Side-chain replacements in a minibinder against an EthD domain-containing protein

The target is an EthD domain-containing protein from Microthrixaceae.

Target sequence: MEKLVYLGWDASGGDGDALRDRLLGELAPALSAGGAVAVQVSVADGAVGGEGVFAFSSEGSPKDAVVSFWLEASADRAWAEALLAEAFATMHGYLVCESRPIVAPGPVQPGDRSAGASQITCIAARDDLTHAEFVARWQGEFCAAAIECQDTMAYVRNEVVRPLTDDAPDWWAIVEETFPLAALTDPEVFYDAVGDPERLAANQARLFEAVGELIDLSRVDARFYSEYRFDTDNRRVPR

Starting binder sequence: RRYRVRVEPAQTGEVVFDAILTPDELADHLLNLIMAVFNSDSPYDLAYNIFIRDEEGRLVEHPILIRRAPR

A model of the two together, with the target as the first chain:
């Protein structure tokens, strides 16, 4: 099976709850009925669109949603892209290789909101890095800092294999990091430093040093999302 | 190669930074601005538009938006 990740922008321009309801009620069921083995919808709805939420965009506006689904073969995706094109005014699709340094524990009922909030960050490499250097830094100190300096509940790496849609930005990585909801408004929770100002400062410094060593900060898209999964099957876990 | 970098609060549009930077200075400036916005204790909505222009005055990319919502 192959994982496909689509970044989406809503034509209506800002009601995240309405977008969520449409994606969960119409798009996700249609993708499953069409043959997607699993579907994940991440959407900037009311639960994460509140105070303290961070957004960064170099594409005009932050992405409104991230829709991931799994197909037996990504070559047979045209029907799914037709459904996505009805759901979004603009979309960019990527074939990715997924790995999970931190797996979220426990079962999730299909369509229920996952615990916490997911920061989903699209990353372009600095111009002076080869792909091998980018991967070594990304999956080395950058990932270590993100896990050790933050209260990270789940961490998903999506290494971009290739774009699937025309005019897609040249993202090399799409990272999914899940945090407790309190982290969105309390930096001591976010940086795993409750009641510890020296640890807070040290963790902030380490994280941003790792960011500067890896990322072309003129090209980033980062936002917090509610995650909804339609995958109760353990097929992604090998025997 | 140098870039003209202009920073404006999204709410007012008042220019708060306007300088010509080398590529290394641009990378440092972006990192410092993002860190200051993301890690700020301010209770207010922090939103900035960043415009990066080449020597011919053309935008290199879309304008960059950085935002941390009020808390």
């Amino acid at each position: 099976m192959e994982k496909l990740v689509y970044l989406g922008w809503d034509a209506s321009g800002g009601d995240g709850d309405a977008l969520r309801d449409r994606l969960l009620g119409e798009l996700a069921p249609a993708l499953s009925a069409g043959g997607a083995v699993a579907v994940q919808v991440s959407v900037a709805d009311g639960a994460v669109g509140g105070e303290g939420v961070f957004a960064f965009s170099s594409e005009g506006s932050p992405k409104d949603a991230v829709v991931s689904f799994w197909l037996e073969a990504s070559a047979d995706r045209a029907w799914a892209e037709a459904l996505l094109a009805e759901a979004f005014a603009t979309m960019h699709g990527y074939l990715v290789c997924e790995s999970r340094p931190i797996v979220a524990p426990g079962p999730v009922q299909p369509g229920d909101r996952s615990a916490g909030a997911s920061q989903i960050t699209c990353i372009a490499a600095r111009d002076d890095l080869t792909h091998a250097e980018f991967v070594a830094r990304w999956q080395g100190e950058f990932c270590a800092a993100a896990i050790e300096c933050q209260d990270t509940m789940a961490y998903v790496r999506n290494e971009v294999v290739r774009p699937l849609t025309d005019d897609a930005p040249d993202w090399w990585a799409i990272v999914e990091e899940t945090f407790p909801l309190a982290a969105l408004t309390d930096p001591e929770v976010f940086y795993d430093a409750v009641g510890d100002p020296e640890r807070l400062a040290a963790n902030q410094a380490r994280l941003f040093e790792a960011v500067g060593e890896l990322i072309d900060l003129s090209r980033v898209d980062a936002r917090f999302y509610s995650e909804y999964r339609f995958d109760t099957d353990n097929r992604r876990v090998p025997r | 190669r140098r870039y003209r970098v202009r920073v404006e609060p999204a709410q007012t549009g008042e220019v708060v930074f306007d300088a010509i930077l080398t590529p290394d200075e641009l990378a440092d400036h972006l990192l410092n601005l993002i860190m200051a916005v993301f890690n700020s204790d301010s209770p207010y909505d922090l939103a900035y538009n960043i415009f990066i222009r080449d020597e011919e005055g053309r935008l290199v990319e879309h304008p960059i938006l950085i935002r941390r919502a009020p808390r």

Every structure and binding outcome here comes from computation, and none has been measured.

Trial 1. E61R is predicted to be helpful, and the variant becomes the incumbent. In the binder's fourth strand, Glu61 rests against target Arg219. Arg61 keeps that contact, adds packing against target Ser218 and hydrogen-bonds to it. The replacement brings two positive charges close together, so the gain at Ser218 presumably outweighs the repulsion.

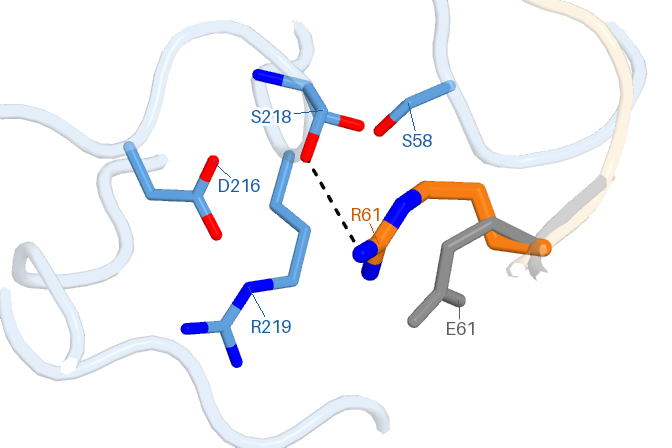
E61R, with the old side chain in gray, the new one in orange, and target Ser58, Asp216, Ser218 and Arg219 in blue. These views use one predicted model apiece and draw its polar contacts as dashes; the text goes by what most predictions agree on, which may be fewer bonds.

Trial 2. P9D leaves predicted binding about the same, and the incumbent stays. Position 9 lies in the binder's first strand, where neither proline nor aspartate makes a lasting contact with the target. That probably explains why the added charge matters so little.

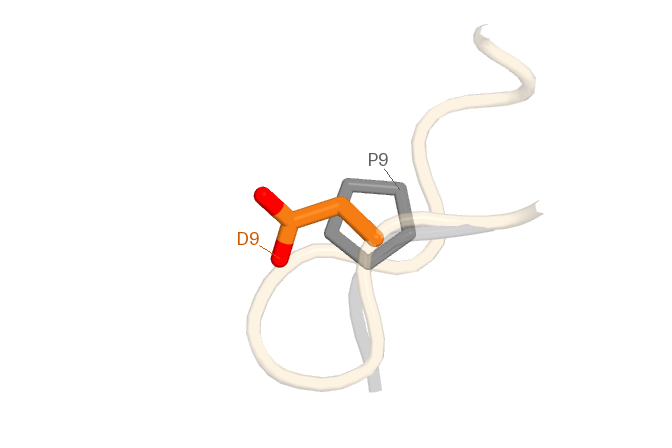
P9D, with no target residue near enough to be drawn.

Trial 3. L30M/F38L gives a far poorer predicted binder and is dropped. Both positions are in the binder's first helix. Leu30 lies against target Leu217 and Ser218, while Met30 trades Ser218 for Phe56. Phe38 meets an aromatic cluster of target Phe54, Phe190 and Tyr191, whereas the smaller Leu38 touches Phe54 and Phe208. Binder Asn39 gains a hydrogen bond to target Gln204. Lost aromatic packing is a plausible cause, but the effects of the two replacements cannot be separated.

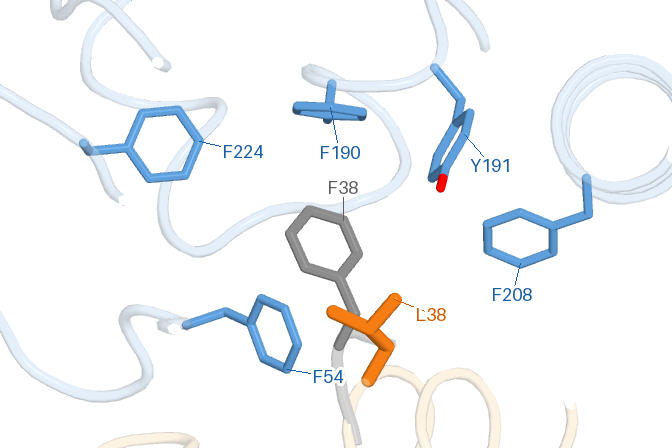
F38L among target Phe54, Phe190, Tyr191, Phe208 and Phe224.

Trial 4. F38Y/R67K is predicted to be harmful, so neither replacement is kept. Tyr38 retains target Phe54 and Phe190, exchanges Tyr191 for Phe208, and hydrogen-bonds to target Gln119. In the fourth strand, Lys67 preserves the backbone hydrogen bond of Arg67 with target Ala55 and also packs against that residue. Burying a hydroxyl among aromatic rings may cost more than its hydrogen bond returns, though the lysine could equally be responsible.

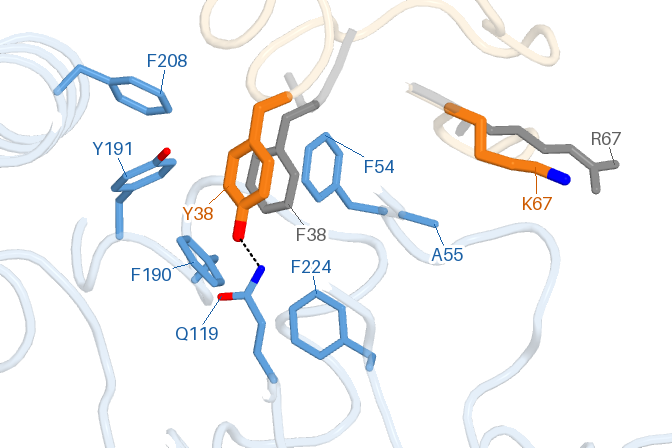
F38Y/R67K with target residues including Phe54, Ala55, Gln119, Phe190 and Phe208.

Trial 5. With M35L, the design is a much poorer predicted binder, and methionine stays. Either side chain reaches from the first helix to target Phe208. Nearby, binder Ile34 loses target Leu217, although binder Phe38 gains target Pro187 and binder Asn39 hydrogen-bonds to target Gln204. These contacts hardly explain so large a loss. Perhaps branched leucine fits less easily than the slender, flexible methionine.

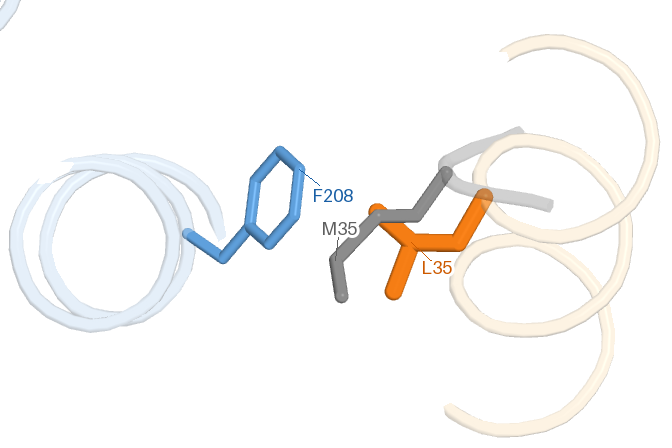
M35L beside target Phe208.

Trial 6. I64Q is predicted to be very harmful and is set aside. Ile64, in the fourth strand, sits against target Phe56, Ser58 and Ser218. Glutamine keeps the serines and hydrogen-bonds to the backbone of target Leu217, but loses Phe56. The new polar bond appears to be a poor substitute for hydrophobic cover over that ring.

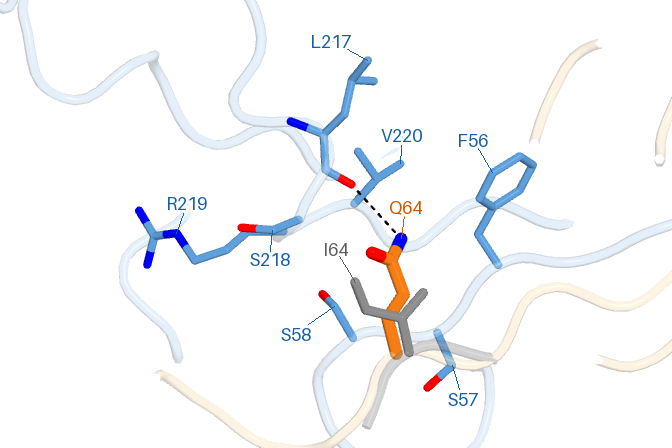
I64Q with target residues including Phe56, Ser58, Leu217 and Ser218.

Trial 7. A27M is predicted to be harmless, but brings no clear gain and is not kept. Ala27, in the first helix, only grazes target Leu217. The longer methionine lies against both Asp216 and Leu217 of the target. Added contact therefore need not improve a design.

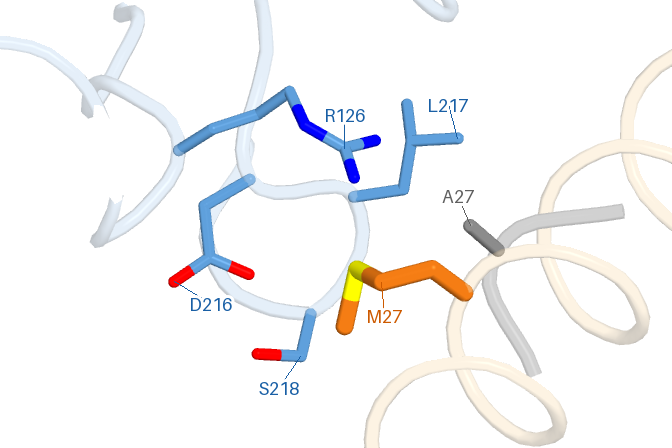
A27M near target Arg126, Asp216, Leu217 and Ser218.

Trial 8. I66T makes a far poorer predicted binder, and the incumbent stands. Ile66, in the fourth strand, covers target Phe54 and Phe56. Threonine loses that packing and instead forms a backbone hydrogen bond with target Ala55 as the binder shifts. Binder Ile64 also parts from target Phe56 and Ser58, and binder His62 from target Glu59. Threonine branches as isoleucine does but is smaller and polar, which suggests that this aromatic surface needs a nonpolar partner.

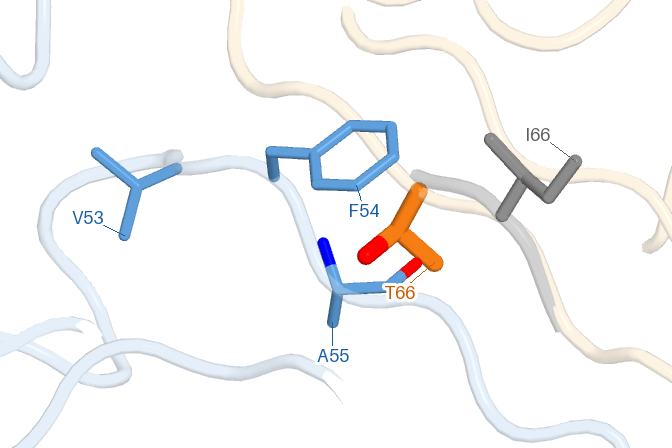
I66T near target Val53, Phe54 and Ala55, with the old binder laid onto the new pose.

Trial 9. F38I is predicted to do great harm and is discarded. Where Phe38 meets target Phe54, Phe190 and Tyr191, isoleucine reaches only Phe54. A new hydrogen bond from binder Asn39 to target Gln204 and a salt bridge from binder Arg61 to target Asp216 do not rescue it. Together with the leucine and tyrosine variants, this suggests that the site prefers a large, flat and wholly nonpolar ring.

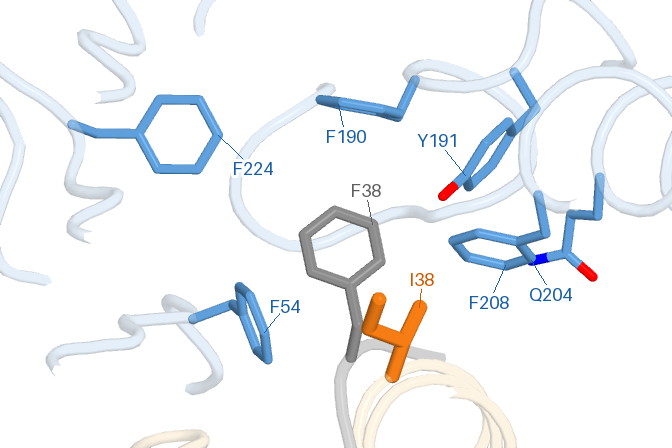
F38I among target Phe54, Phe190, Tyr191, Gln204, Phe208 and Phe224.

Trial 10. R67I yields a poorer predicted binder, so arginine remains. The backbone hydrogen bond with target Ala55 survives, and isoleucine adds packing against the same residue. The contacts do not account for the decline.

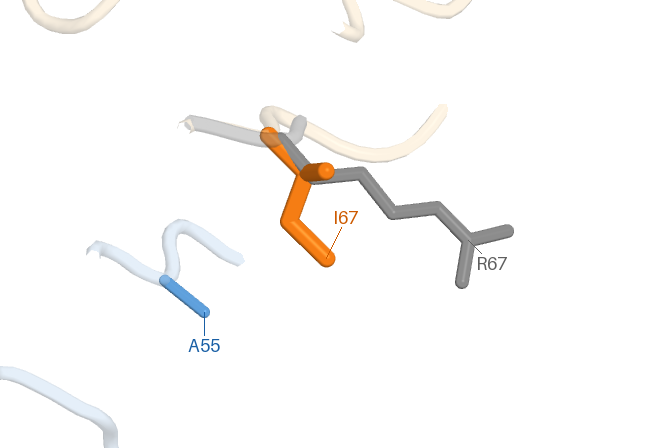
R67I beside target Ala55.

Trial 11. H62N/R68V is about neutral for predicted binding, and the incumbent is unchanged. In the fourth strand, Asn62 keeps the histidine's contact with target Glu59 and adds Gly60. Arg68 lies against target Gly52, while Val68 merely brushes target Val53. Elsewhere, binder Leu31 loses target Phe208, and binder Arg67 approaches the like charge of target Arg223. Both positions seem tolerant, although opposing effects could be cancelling.

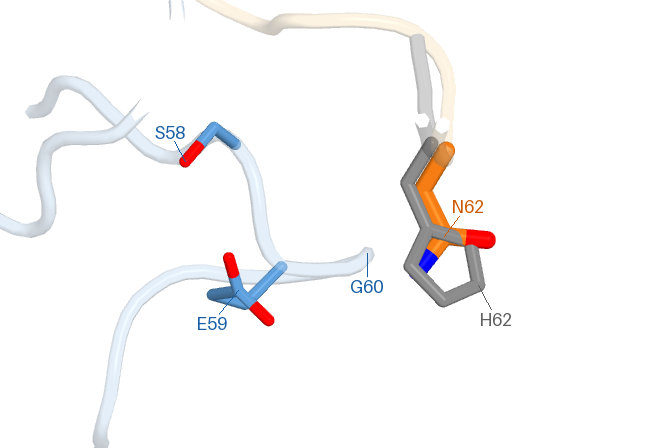
H62N near target Ser58, Glu59 and Gly60.

Trial 12. For R67L, the prediction is a much poorer binder, and it is not adopted. Like isoleucine, leucine keeps the backbone bond to target Ala55 and adds side-chain contact there, so again the contacts offer no explanation. Arginine's long reach and charged guanidinium group may matter. The lysine variant also fares worse, but its accompanying replacement leaves open whether charge alone would suffice.

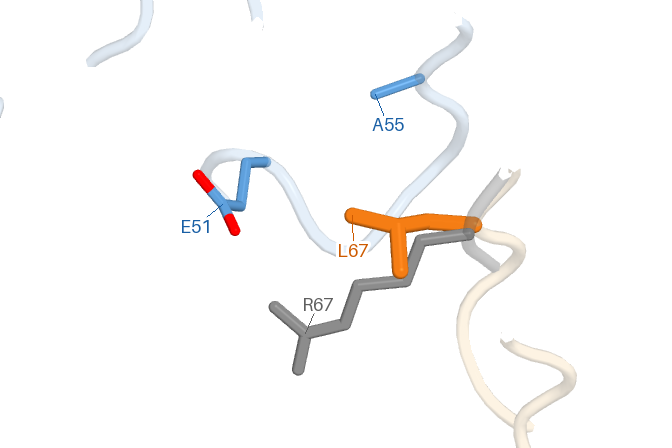
R67L near target Glu51 and Ala55.

Trial 13. D41T produces a better predicted binder and joins E61R in the incumbent. Asp41, in a binder loop, has no stable target contact, and Thr41 only just reaches target Pro187. More changes elsewhere: binder Arg67 settles against target Ala55, and binder Arg68 meets target Phe54 and hydrogen-bonds to the backbone of target Leu184. Binder Phe38 loses target Tyr191. The benefit may be indirect, with removal of the charge letting the neighboring interface sit more comfortably.

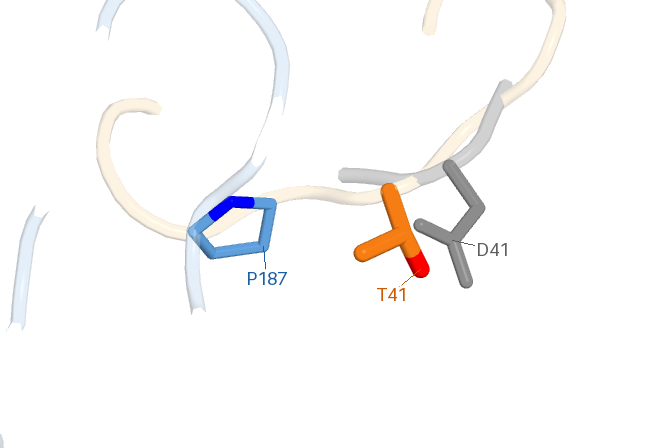
D41T beside target Pro187.

Trial 14. M35I/I64Q is predicted to be harmful and is not carried forward. Ile35 touches target Phe208 as methionine does. Gln64 gives up the isoleucine's packing against target Phe56, Ser58 and Ser218 for a backbone hydrogen bond with target Ser57. Binder Arg61 and Arg68 lose their bonds to the backbones of target Ser218 and Leu184, and binder Leu65 leaves target Pro62. Trial 6 makes glutamine the likely culprit, while the effect of Ile35 alone is unknown.

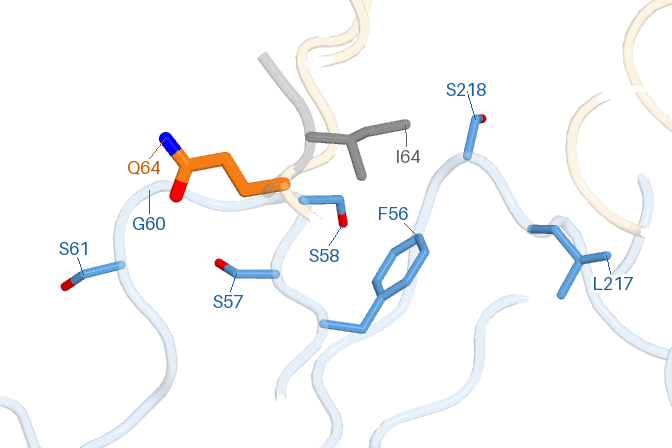
I64Q with target residues including Phe56, Ser57, Ser58 and Ser218.

Trial 15. R68M makes little difference to predicted binding, so the incumbent stays. Methionine keeps the arginine's contact with target Phe54 and adds Val53, but loses the hydrogen bond to the backbone of target Leu184. Binder Arg71 also loses its bond to the backbone of target Thr185. The added packing may roughly balance the lost polar contacts.

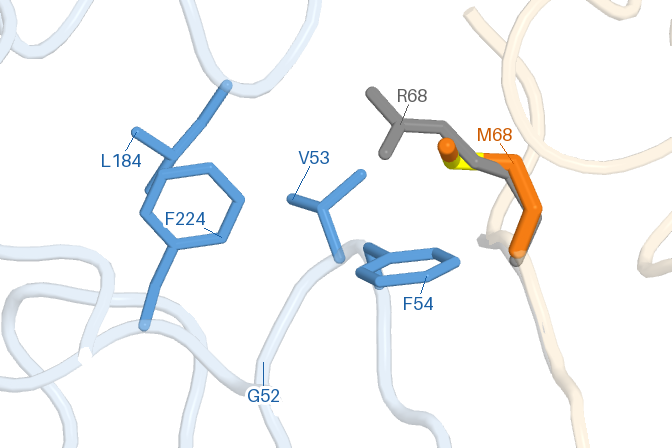
R68M near target Gly52, Val53, Phe54, Leu184 and Phe224.

Trial 16. I66V is predicted to be harmless, without displacing the incumbent. Valine still covers target Phe54 and Phe56. Binder Leu31 gains target Val211 and binder Thr41 closes on target Pro187, while binder Phe38 loses target Phe208. Since valine and threonine are nearly the same size and shape, the contrast with trial 8 points to polarity as threonine's problem.

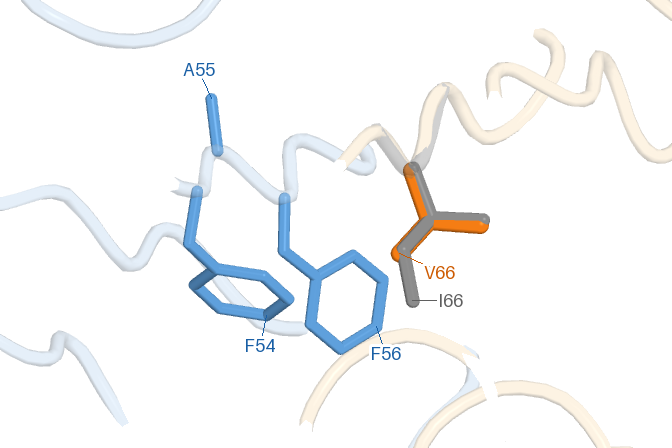
I66V near target Phe54, Ala55 and Phe56.

Trial 17. A27Q/P63L is predicted to be helpful, and both replacements enter the incumbent. Ala27 has no persistent target contact, whereas Gln27 lies against target Leu217 and hydrogen-bonds to the backbone of target Gly212, Ile215 and Leu217. In the fourth strand, Pro63 only skims target Ser57, while Leu63 packs against target Phe56, Ser58 and Ser218. The binder shifts, and this strand appears to slide by one residue. Binder Ile64 leaves target Phe56 and pairs with the backbone of target Ser57, binder Leu65 reaches target Phe54, and binder His62 loses target Glu59 and Gly60. Glutamine offers an amide that methionine lacks in trial 7, and leucine suits a strand better than proline. Either could be the source of the gain, since neither is tested alone.

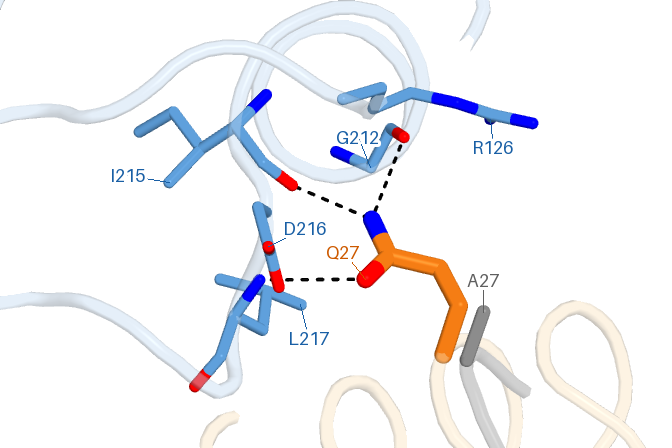
A27Q with target Arg126, Gly212, Ile215, Asp216 and Leu217.

Trial 18. After R68T, predicted binding is about level, and arginine is retained. In the shifted strand, Arg68 forms backbone hydrogen bonds with target Gly52 and Val53 and rests against Val53. Threonine keeps all of this and adds side-chain bonds to the backbone of target Gly50, Gly52 and Val53. These may simply replace bonds to water, which would fit the apparent tolerance of this position.

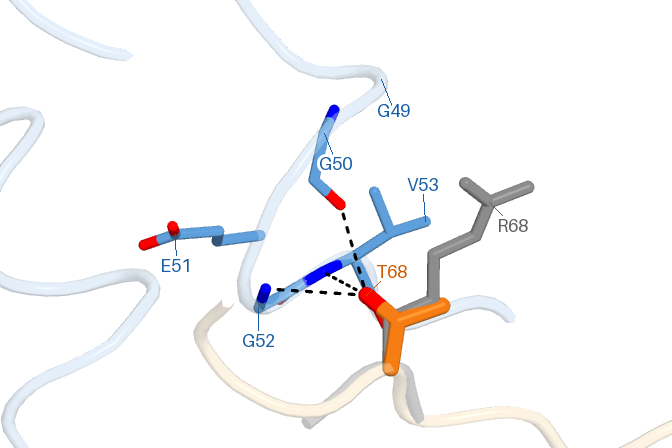
R68T beside target Gly49, Gly50, Glu51, Gly52 and Val53.

The best design of the series carries A27Q/D41T/E61R/P63L. It is a far better predicted binder than the start, and its interface is modelled with confidence.

Final binder sequence: RRYRVRVEPAQTGEVVFDAILTPDELQDHLLNLIMAVFNSTSPYDLAYNIFIRDEEGRLVRHLILIRRAPR

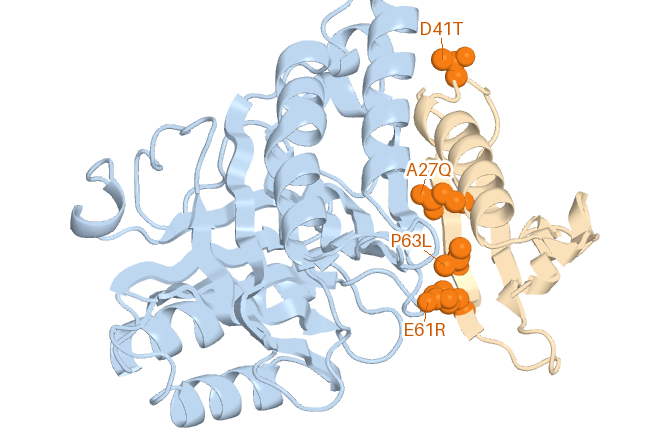
The whole final complex, with the target in pale blue, the binder in pale orange and the side chains that differ from the start as orange spheres.

The predictions favor a binder that covers the target's hydrophobic surface with a helix and pairs a strand with the target's backbone from Gly52 to Ser57. On the helix, they favor phenylalanine at 38 against target Phe54, Phe190 and Phe208, and methionine at 35 against Phe208. Binder Leu30, Leu31 and Ile34 surround target Leu217, and binder Asn39 hydrogen-bonds to target Tyr191, though none of these is tested alone.

On the strand, the predictions favor aliphatic side chains over target Phe54 and Phe56. Binder Ile64 and either isoleucine or valine at 66 fill that role before the shift, and Leu63 and Leu65 fill it afterward. Around this core, the preferred binder residues are arginine at 61 and 67, threonine at 41, and glutamine at 27 in combination with Leu63. Positions 9 and 68 appear permissive.

The predictions disfavor polar side chains facing target Phe54 and Phe56, an aliphatic residue in place of binder Phe38, leucine at 35, and leucine or isoleucine at 67. In these models, a new hydrogen bond does not make up for lost packing against the target's aromatic rings.